Mutational analysis of a minibinder against an AbiEii/AbiGii family protein

The target is a nucleotidyl transferase AbiEii/AbiGii toxin family protein from Bacillota.

Target sequence: MVKAYTQETILAEKYETIIRRNVGNTRARDFYDLHLLYRLYRENADWNLLKQAVLATAKKRDSLSVLQNTKRIMLALEESTILQHLWKRYQAQNLYAREITYPAIMETVKEFTEKMNFQQER

Starting binder sequence: SKAVEKYVKKKSKQFLKKFKKNKELVAYAESFFPLFLKAILNHEKKSDQTEEEMKDNIDLHFEVMEEAADKKKNIDKIIKVFDKLLRELEGQ

This is the structural model for those sequences.
Amino acid sequence: MVKAYTQETILAEKYETIIRRNVGNTRARDFYDLHLLYRLYRENADWNLLKQAVLATAKKRDSLSVLQNTKRIMLALEESTILQHLWKRYQAQNLYAREITYPAIMETVKEFTEKMNFQQER
Amino acid sequence: SKAVEKYVKKKSKQFLKKFKKNKELVAYAESFFPLFLKAILNHEKKSDQTEEEMKDNIDLHFEVMEEAADKKKNIDKIIKVFDKLLRELEGQ
């Protein structure tokens, strides 16, 4: 069993869900939680442990193949009309999220994806 | 699922009724909604989303469609929004 701390497990599960559900995700809170938790975590990150937590999560959920498409999925997330609307609606309902723009959330997901480095560039 | 299919059909009928005066939009939407339904059901089949989550997904799509129909004056711009939503859904 891969040994992972609570913070890596939470981040891995949020990240895996966002990537796996792709533009079909309706849980705006996953984006919010990932954004805040990742921004705190990266200051003292154990990137190897986080990567192992993501792999363990994907293995448990039978989604390892999804991790091979993360760059394509990132492009889809960034361009998604439905996800931009989901986030706009979430911001209207939740004052604490009003300062966090959709591009800022996508920058977080993109940086996380780059740190994980699952997909070959070619 | 039959519940998700029924919900899409319900929302589609409500859309057509709301925008009935826009004949070009209605004509397009009548051909669009069967494709949209198929894409929604295929997405449900492949996803781990519950019926409740699928209904939320459908609500989000209709919110975007209705906003476009309300705000845009040009039918081509409205159609671009609908086509993009369908492509996003089919790419799942």

All structures and binding outcomes described here come from computational prediction rather than measurement.

1. The binder mutation p.Lys84Gln is a probable wash for binding. In helix 4, Lys84 hydrogen-bonds to target Thr81 and the backbone of target Glu79, whereas glutamine only grazes them. Binder Glu88 gains a hydrogen bond to the backbone of target Ile82, which may offset the loss. The starting design remains the running best.

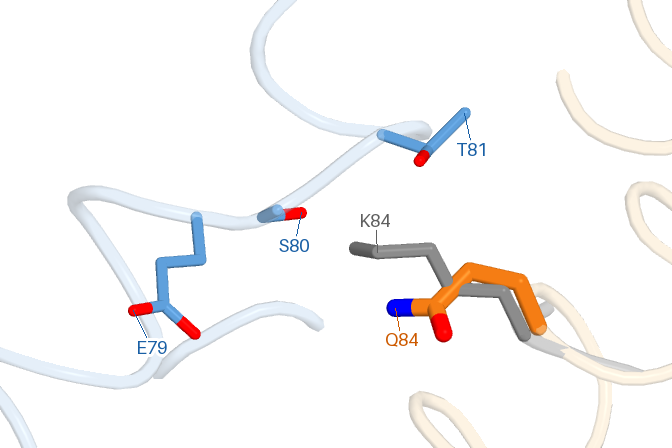
Close-up of p.Lys84Gln, with the old side chain in gray, the new one in orange, and target Glu79, Ser80 and Thr81 in blue. These views use one predicted model apiece and draw its polar contacts as dashes; a bond that most other predictions lack is treated as absent in the text.

2. Built from the running best, the p.His61Tyr variant is predicted to bind neither more strongly nor more weakly. Either ring at this helix 3 position rests against target Ile82, so the larger one seems to add nothing. The mutation is not kept.

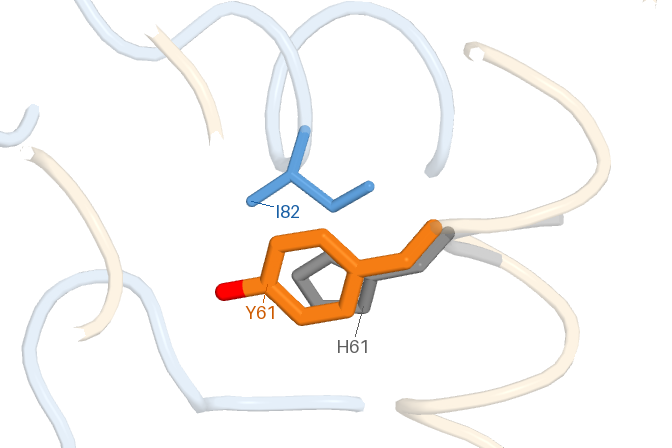
The p.His61Tyr mutation beside target Ile82.

3. The variant combining p.Glu53Thr, p.Leu60Asn and p.Glu88Leu performs far worse than the running best in prediction. Beforehand, binder Glu53 pairs with target Arg21, Leu60 nestles among target Thr26, Ile82, Leu86 and Arg89, and Glu88 hydrogen-bonds to target Ser80 and the Thr81 backbone. The variant cannot be placed reliably on the target. Losing either carboxylate or making a hydrophobic contact polar could each contribute.

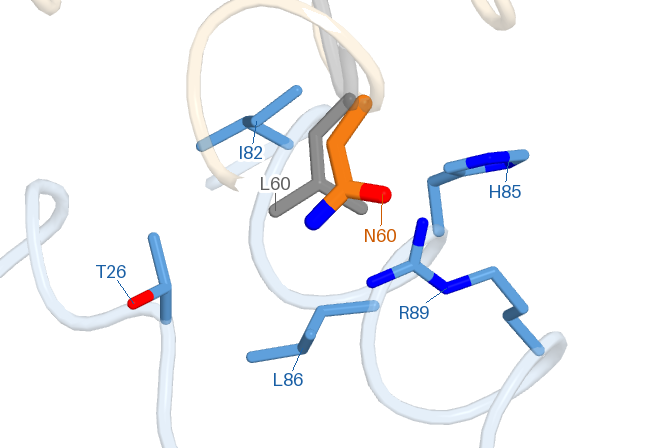
The p.Leu60Asn mutation, overlaid on the earlier pose, among target Thr26, Ile82, His85, Leu86 and Arg89.

4. With p.Glu53Leu, binding is likely looser than in the running best. The salt bridge to target Arg21 gives way to glancing contact with target Arg21 and Thr26, and binder Asp48 also loses its bridge to target Arg20. This pair of arginines appears to favor an acidic partner at binder position 53.

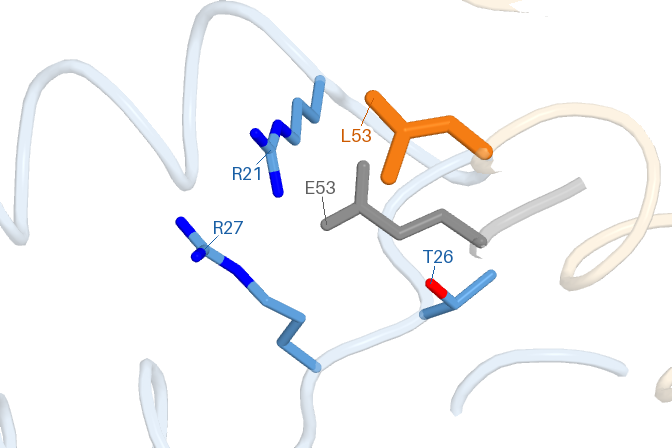
The p.Glu53Leu mutation near target Arg21, Thr26 and Arg27.

5. The mutation p.Glu63Trp amounts to a predicted downgrade to binding. Binder Glu63 hydrogen-bonds to target His85 and forms a salt bridge with target Arg89, while tryptophan simply lies against target His85, Lys88 and Arg89. Binder Asp56 and Glu67 pick up similar polar contacts, but helix 4 loses packing against target Thr81. Bulk seems a poor substitute for charge on this basic surface.

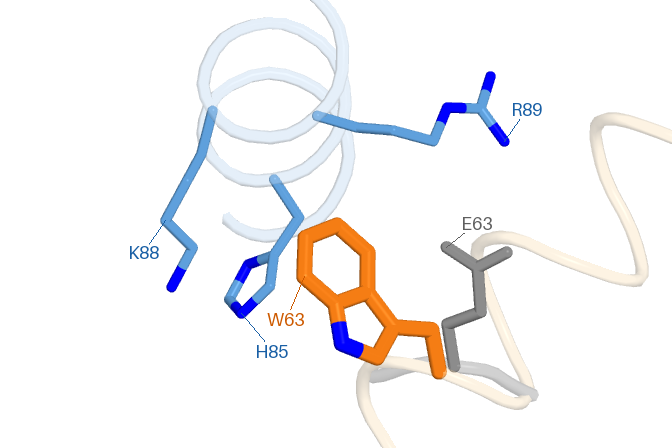
The p.Glu63Trp mutation with target His85, Lys88 and Arg89.

6. Together, p.His61Asn, p.Lys84Asn and p.Glu88Ser probably impair binding severely. The original side chains contact the target stretch from Glu79 to Ile82, and no dependable binding arrangement emerges without them. The shorter replacements may fail to reach it, although their effects cannot be separated.

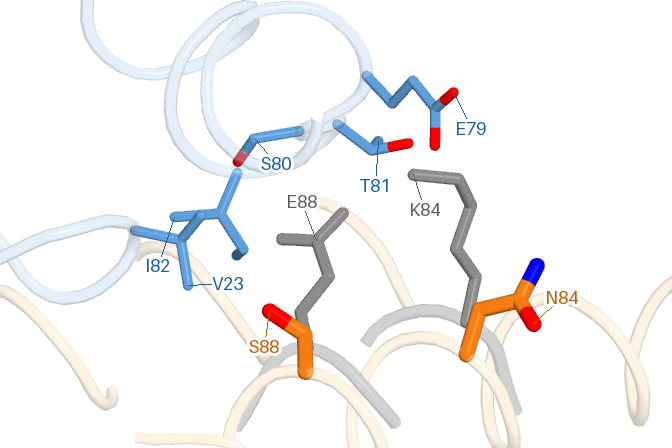
The p.Glu88Ser and p.Lys84Asn mutations near target Glu79 through Ile82.

7. The set p.Glu53Arg, p.Glu88Ile and p.Gln92Lys is a probable impairment, and a large one. Its placement on the target is uncertain. In the earlier arrangement, binder Arg53 would face the like charge of target Arg21, Ile88 could form no side-chain hydrogen bonds, and Lys92 would replace a glutamine resting against target Asn22 and Val23.

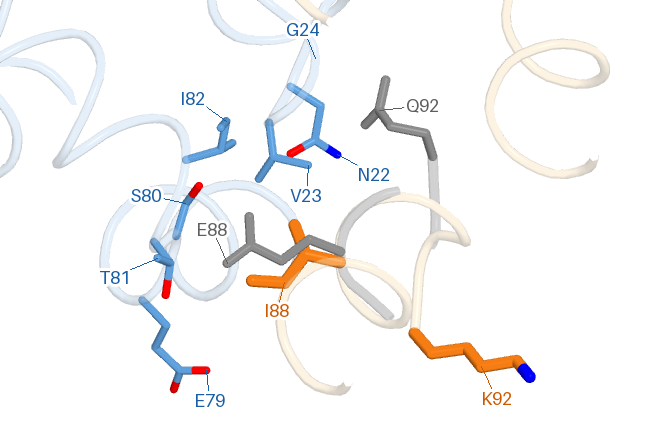
The p.Glu88Ile and p.Gln92Lys mutations, overlaid on the earlier pose, near target Asn22, Val23, Ser80 and Thr81.

8. Built with p.Leu60Met, p.His61Ala and p.Glu88Arg, this variant is expected to be a much weaker binder than the running best. The mutations alter two binder residues touching target Ile82 and reverse the charge beside target Ser80 and Thr81. Without a trustworthy model of the complex, disturbed packing cannot be distinguished from lost hydrogen bonding.

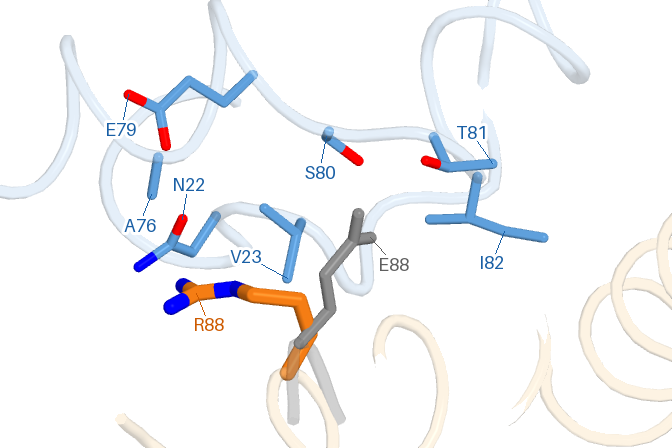
The p.Glu88Arg mutation, overlaid on the earlier pose, near target Asn22, Val23 and Glu79 through Ile82.

9. The variant carrying p.Glu53Asp, p.Val64His and p.Glu88Lys performs far worse in prediction than the running best. It shortens the acid facing target Arg21, enlarges the residue against target His85, and puts an amine where a carboxylate accepted hydrogen bonds from target Ser80 and Thr81. No convincing bound geometry emerges to show which matters most.

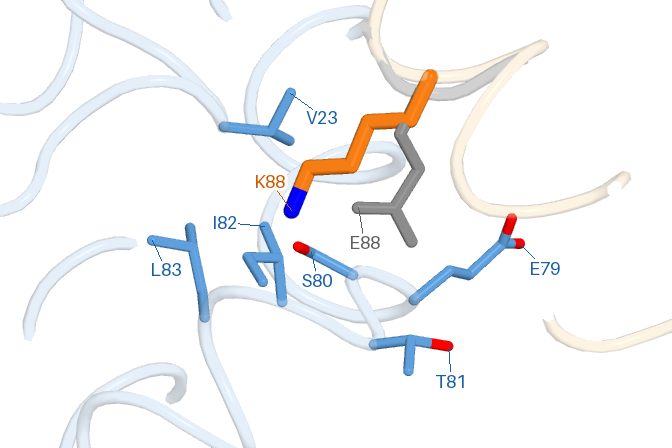
The p.Glu88Lys mutation, overlaid on the earlier pose, near target Glu79 through Leu83.

10. With p.Glu53Asn, p.Glu67Ser and p.Glu88Arg, binding is likely far looser. Binder Glu53 and Glu67 form salt bridges with target Arg21 and Lys88, respectively. Removing these acids and reversing the charge of binder Glu88 plausibly suits a basic site poorly, though the new contacts are unresolved. The starting design is still the running best.

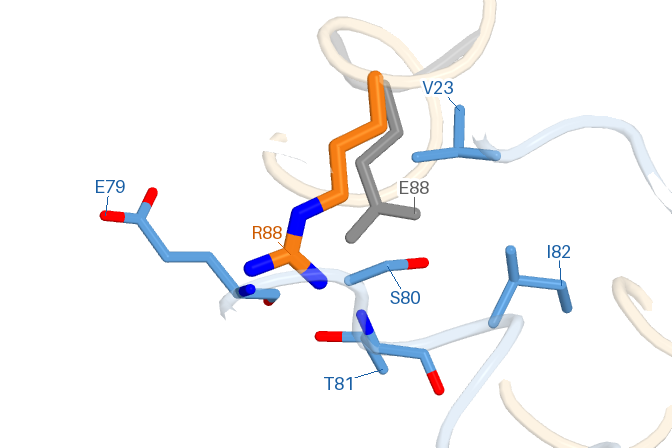
The p.Glu88Arg mutation, overlaid on the earlier pose, beside target Val23, Ser80 and Thr81.

11. The mutation p.Gln49Leu amounts to a predicted upgrade to binding. This binder loop residue trades a hydrogen bond to the backbone of target Gly24 for packing against target Arg21. Arginine has a nonpolar stalk that leucine can cover, which may outweigh both that bond and the contacts binder Asn57 and Leu60 lose around target Gly24 and Thr26. The variant becomes the running best.

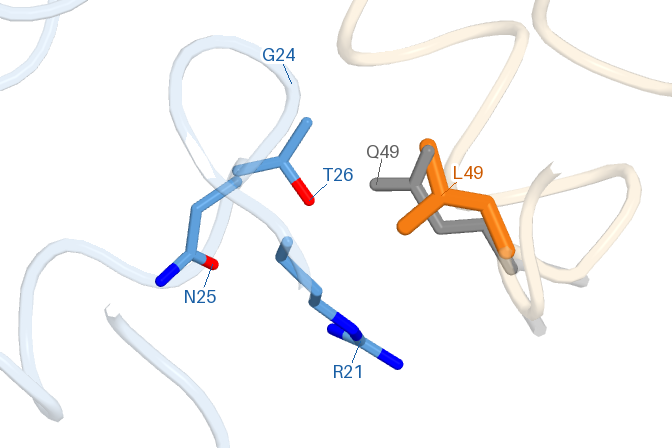
The p.Gln49Leu mutation with target Arg21, Gly24, Asn25 and Thr26.

12. The mutation p.Glu88Asp probably impairs binding. Glutamate hydrogen-bonds to target Ser80 and the Thr81 backbone, but aspartate scarcely reaches Thr81, and binder Lys84 loses its bond to that residue too. Since the charge is unchanged, reach appears to matter here. Glutamate is retained.

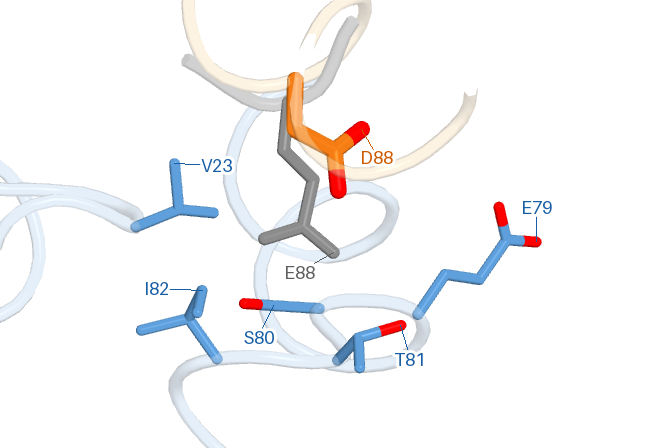
The p.Glu88Asp mutation beside target Ser80, Thr81 and Ile82.

13. The set p.Asp48Asn, p.Leu49Arg and p.Lys84Pro is a probable major impairment. The complex is too uncertain to supply new contacts, but each mutation has a possible cost. Binder Asn48 cannot keep the salt bridges to target Arg20 and Arg21, Arg49 brings positive charge toward those arginines, and Pro84 may distort helix 4.

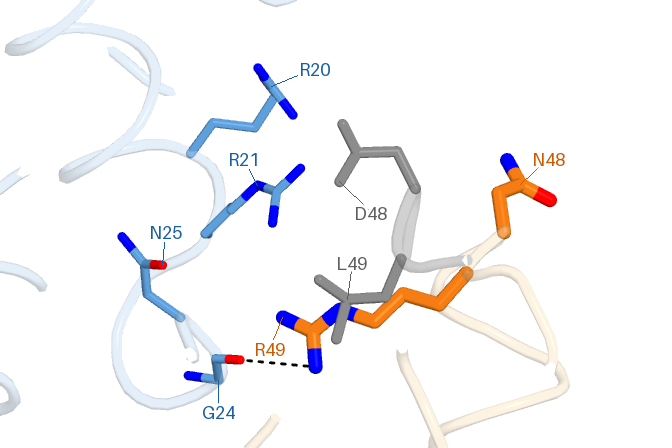
The p.Leu49Arg and p.Asp48Asn mutations near target Arg20, Arg21, Gly24 and Asn25.

14. Built with p.Lys21Gly, p.Ala27Lys and p.His43Gln, this variant is predicted to be a stronger binder than the running best. Binder positions 21 and 27 make no lasting target contact before or after, and position 43 only brushes target Gly24 in both. Elsewhere, binder Asn57 regains packing against target Thr26, and Glu88 adds a hydrogen bond to target Thr81. The mutated residues' own contacts do not explain the gain, and none can be singled out. All three are carried forward.

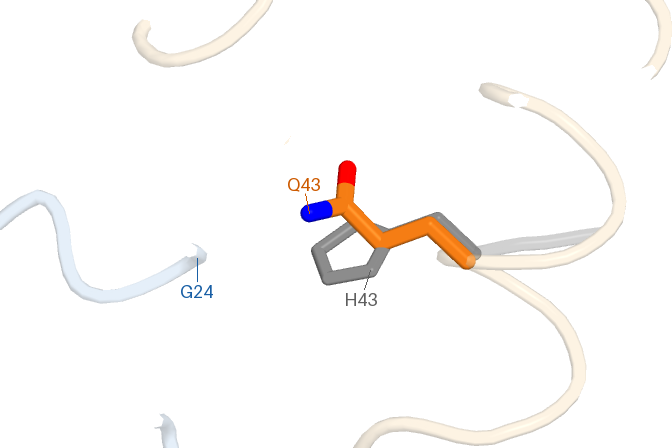
The p.His43Gln mutation near target Gly24.

15. The variant combining p.Asp56Glu, p.Asn57Leu and p.His61Tyr performs on par with the running best in prediction. Binder Glu56 adds a hydrogen bond to its contact with target Thr26, Leu57 extends its packing from target Thr26 to Gly24, and Tyr61 stays against target Ile82. The added contacts bring no net benefit, and the mutations are dropped.

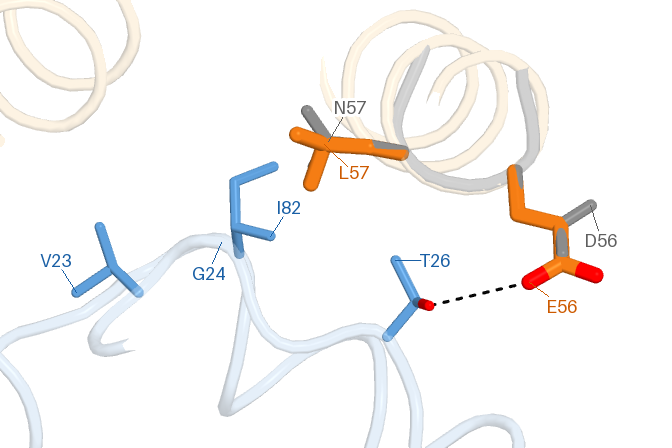
The p.Asn57Leu and p.Asp56Glu mutations with target Val23, Gly24, Thr26 and Ile82.

16. Together, p.Asp48Gln, p.Leu60Phe and p.Glu63Ala probably weaken binding greatly. They remove the acids paired with target Arg20, Arg21 and Arg89 and put a rigid ring where leucine fits against target Ile82 and Leu86. Lost charge pairing and crowding are both plausible, but the variant has no well-defined bound position.

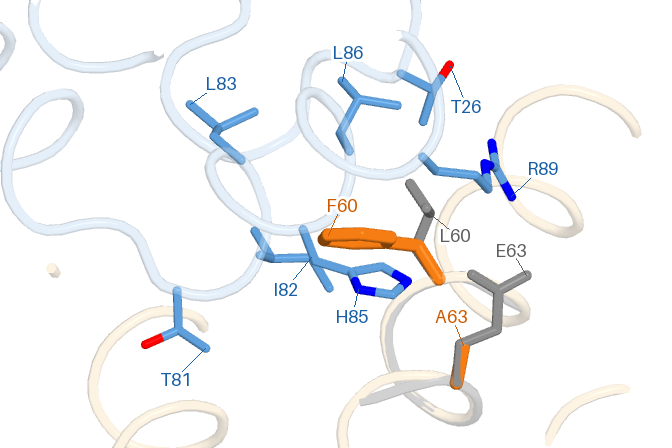
The p.Leu60Phe and p.Glu63Ala mutations, overlaid on the earlier pose, among target Thr26, Ile82, His85, Leu86 and Arg89.

17. The set p.Leu49Met, p.Glu53Asp and p.Glu88Ala amounts to a large predicted downgrade. Binder Asp53 preserves the salt bridge to target Arg21, Met49 packs against target Gly24 instead of Arg21, and Ala88 loses the whole network with target Ser80, Thr81 and Ile82. That last loss is a likely contributor, given trial 12, but it is not isolated here.

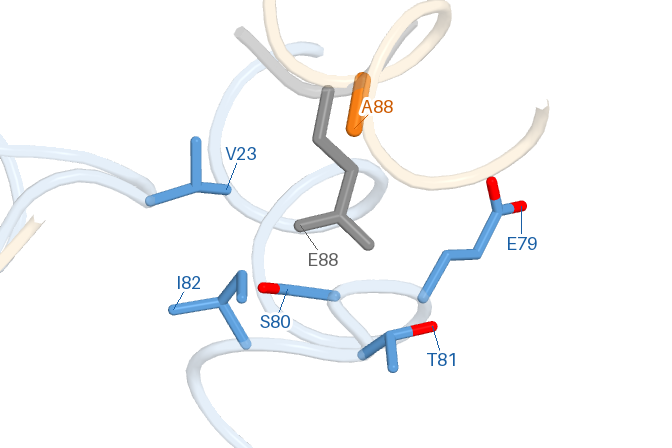
The p.Glu88Ala mutation near target Val23 and Glu79 through Ile82.

18. Applied alone to the present running best, p.His61Tyr probably impairs binding. The ring still meets target Ile82, but binder Leu60 exchanges target Ile82 and Arg89 for His85, and Lys84 loses its bond to target Thr81. New contacts from binder Asn57 and Glu88 apparently do not compensate. Since tyrosine is tolerated in trials 2 and 15, its cost seems to depend on the surrounding sequence. Histidine is retained.

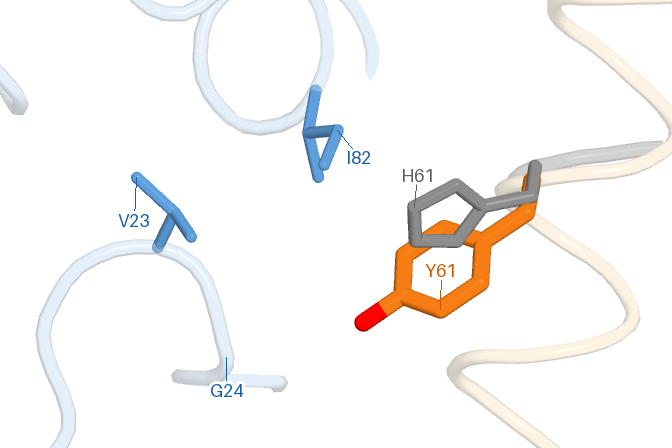
The p.His61Tyr mutation with target Val23, Gly24 and Ile82.

The best design overall comes from trial 14 and carries p.Lys21Gly, p.Ala27Lys, p.His43Gln and p.Gln49Leu. It is predicted to bind far better than the starting design, and its interface is modelled with confidence.

Final binder sequence: SKAVEKYVKKKSKQFLKKFKGNKELVKYAESFFPLFLKAILNQEKKSDLTEEEMKDNIDLHFEVMEEAADKKKNIDKIIKVFDKLLRELEGQ

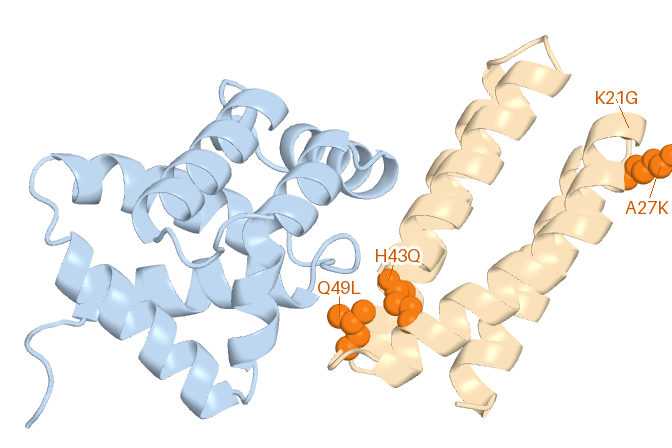
The final complex, with the target in pale blue, the binder in pale orange, and side chains that differ from the start as orange spheres.

The predictions favor a binder that surrounds a compact hydrophobic contact with acidic side chains. At the center, binder Leu60 sits among target Thr26, Ile82, Leu86 and Arg89, supported by binder His61, Val64 and Leu85. Around it, binder Asp48 and Glu53 pair with the target's Arg20 and Arg21 patch, and binder Glu63 engages target His85 and Arg89. Single mutations support glutamate at binder positions 53 and 63, leucine at 49 against target Arg21, and the full reach of glutamate at 88 for hydrogen bonding along target Ser80 to Ile82. The case for binder Asp48 and Leu60 rests on their contacts and on combined mutations, while position 84 tolerates glutamine in the starting design.

The predictions disfavor hydrophobic replacements for binder Glu53 or Glu63 and offer no reason to enlarge His61. Most consistently, they disfavor changing binder Glu88, since every variant that replaces it is expected to bind more weakly.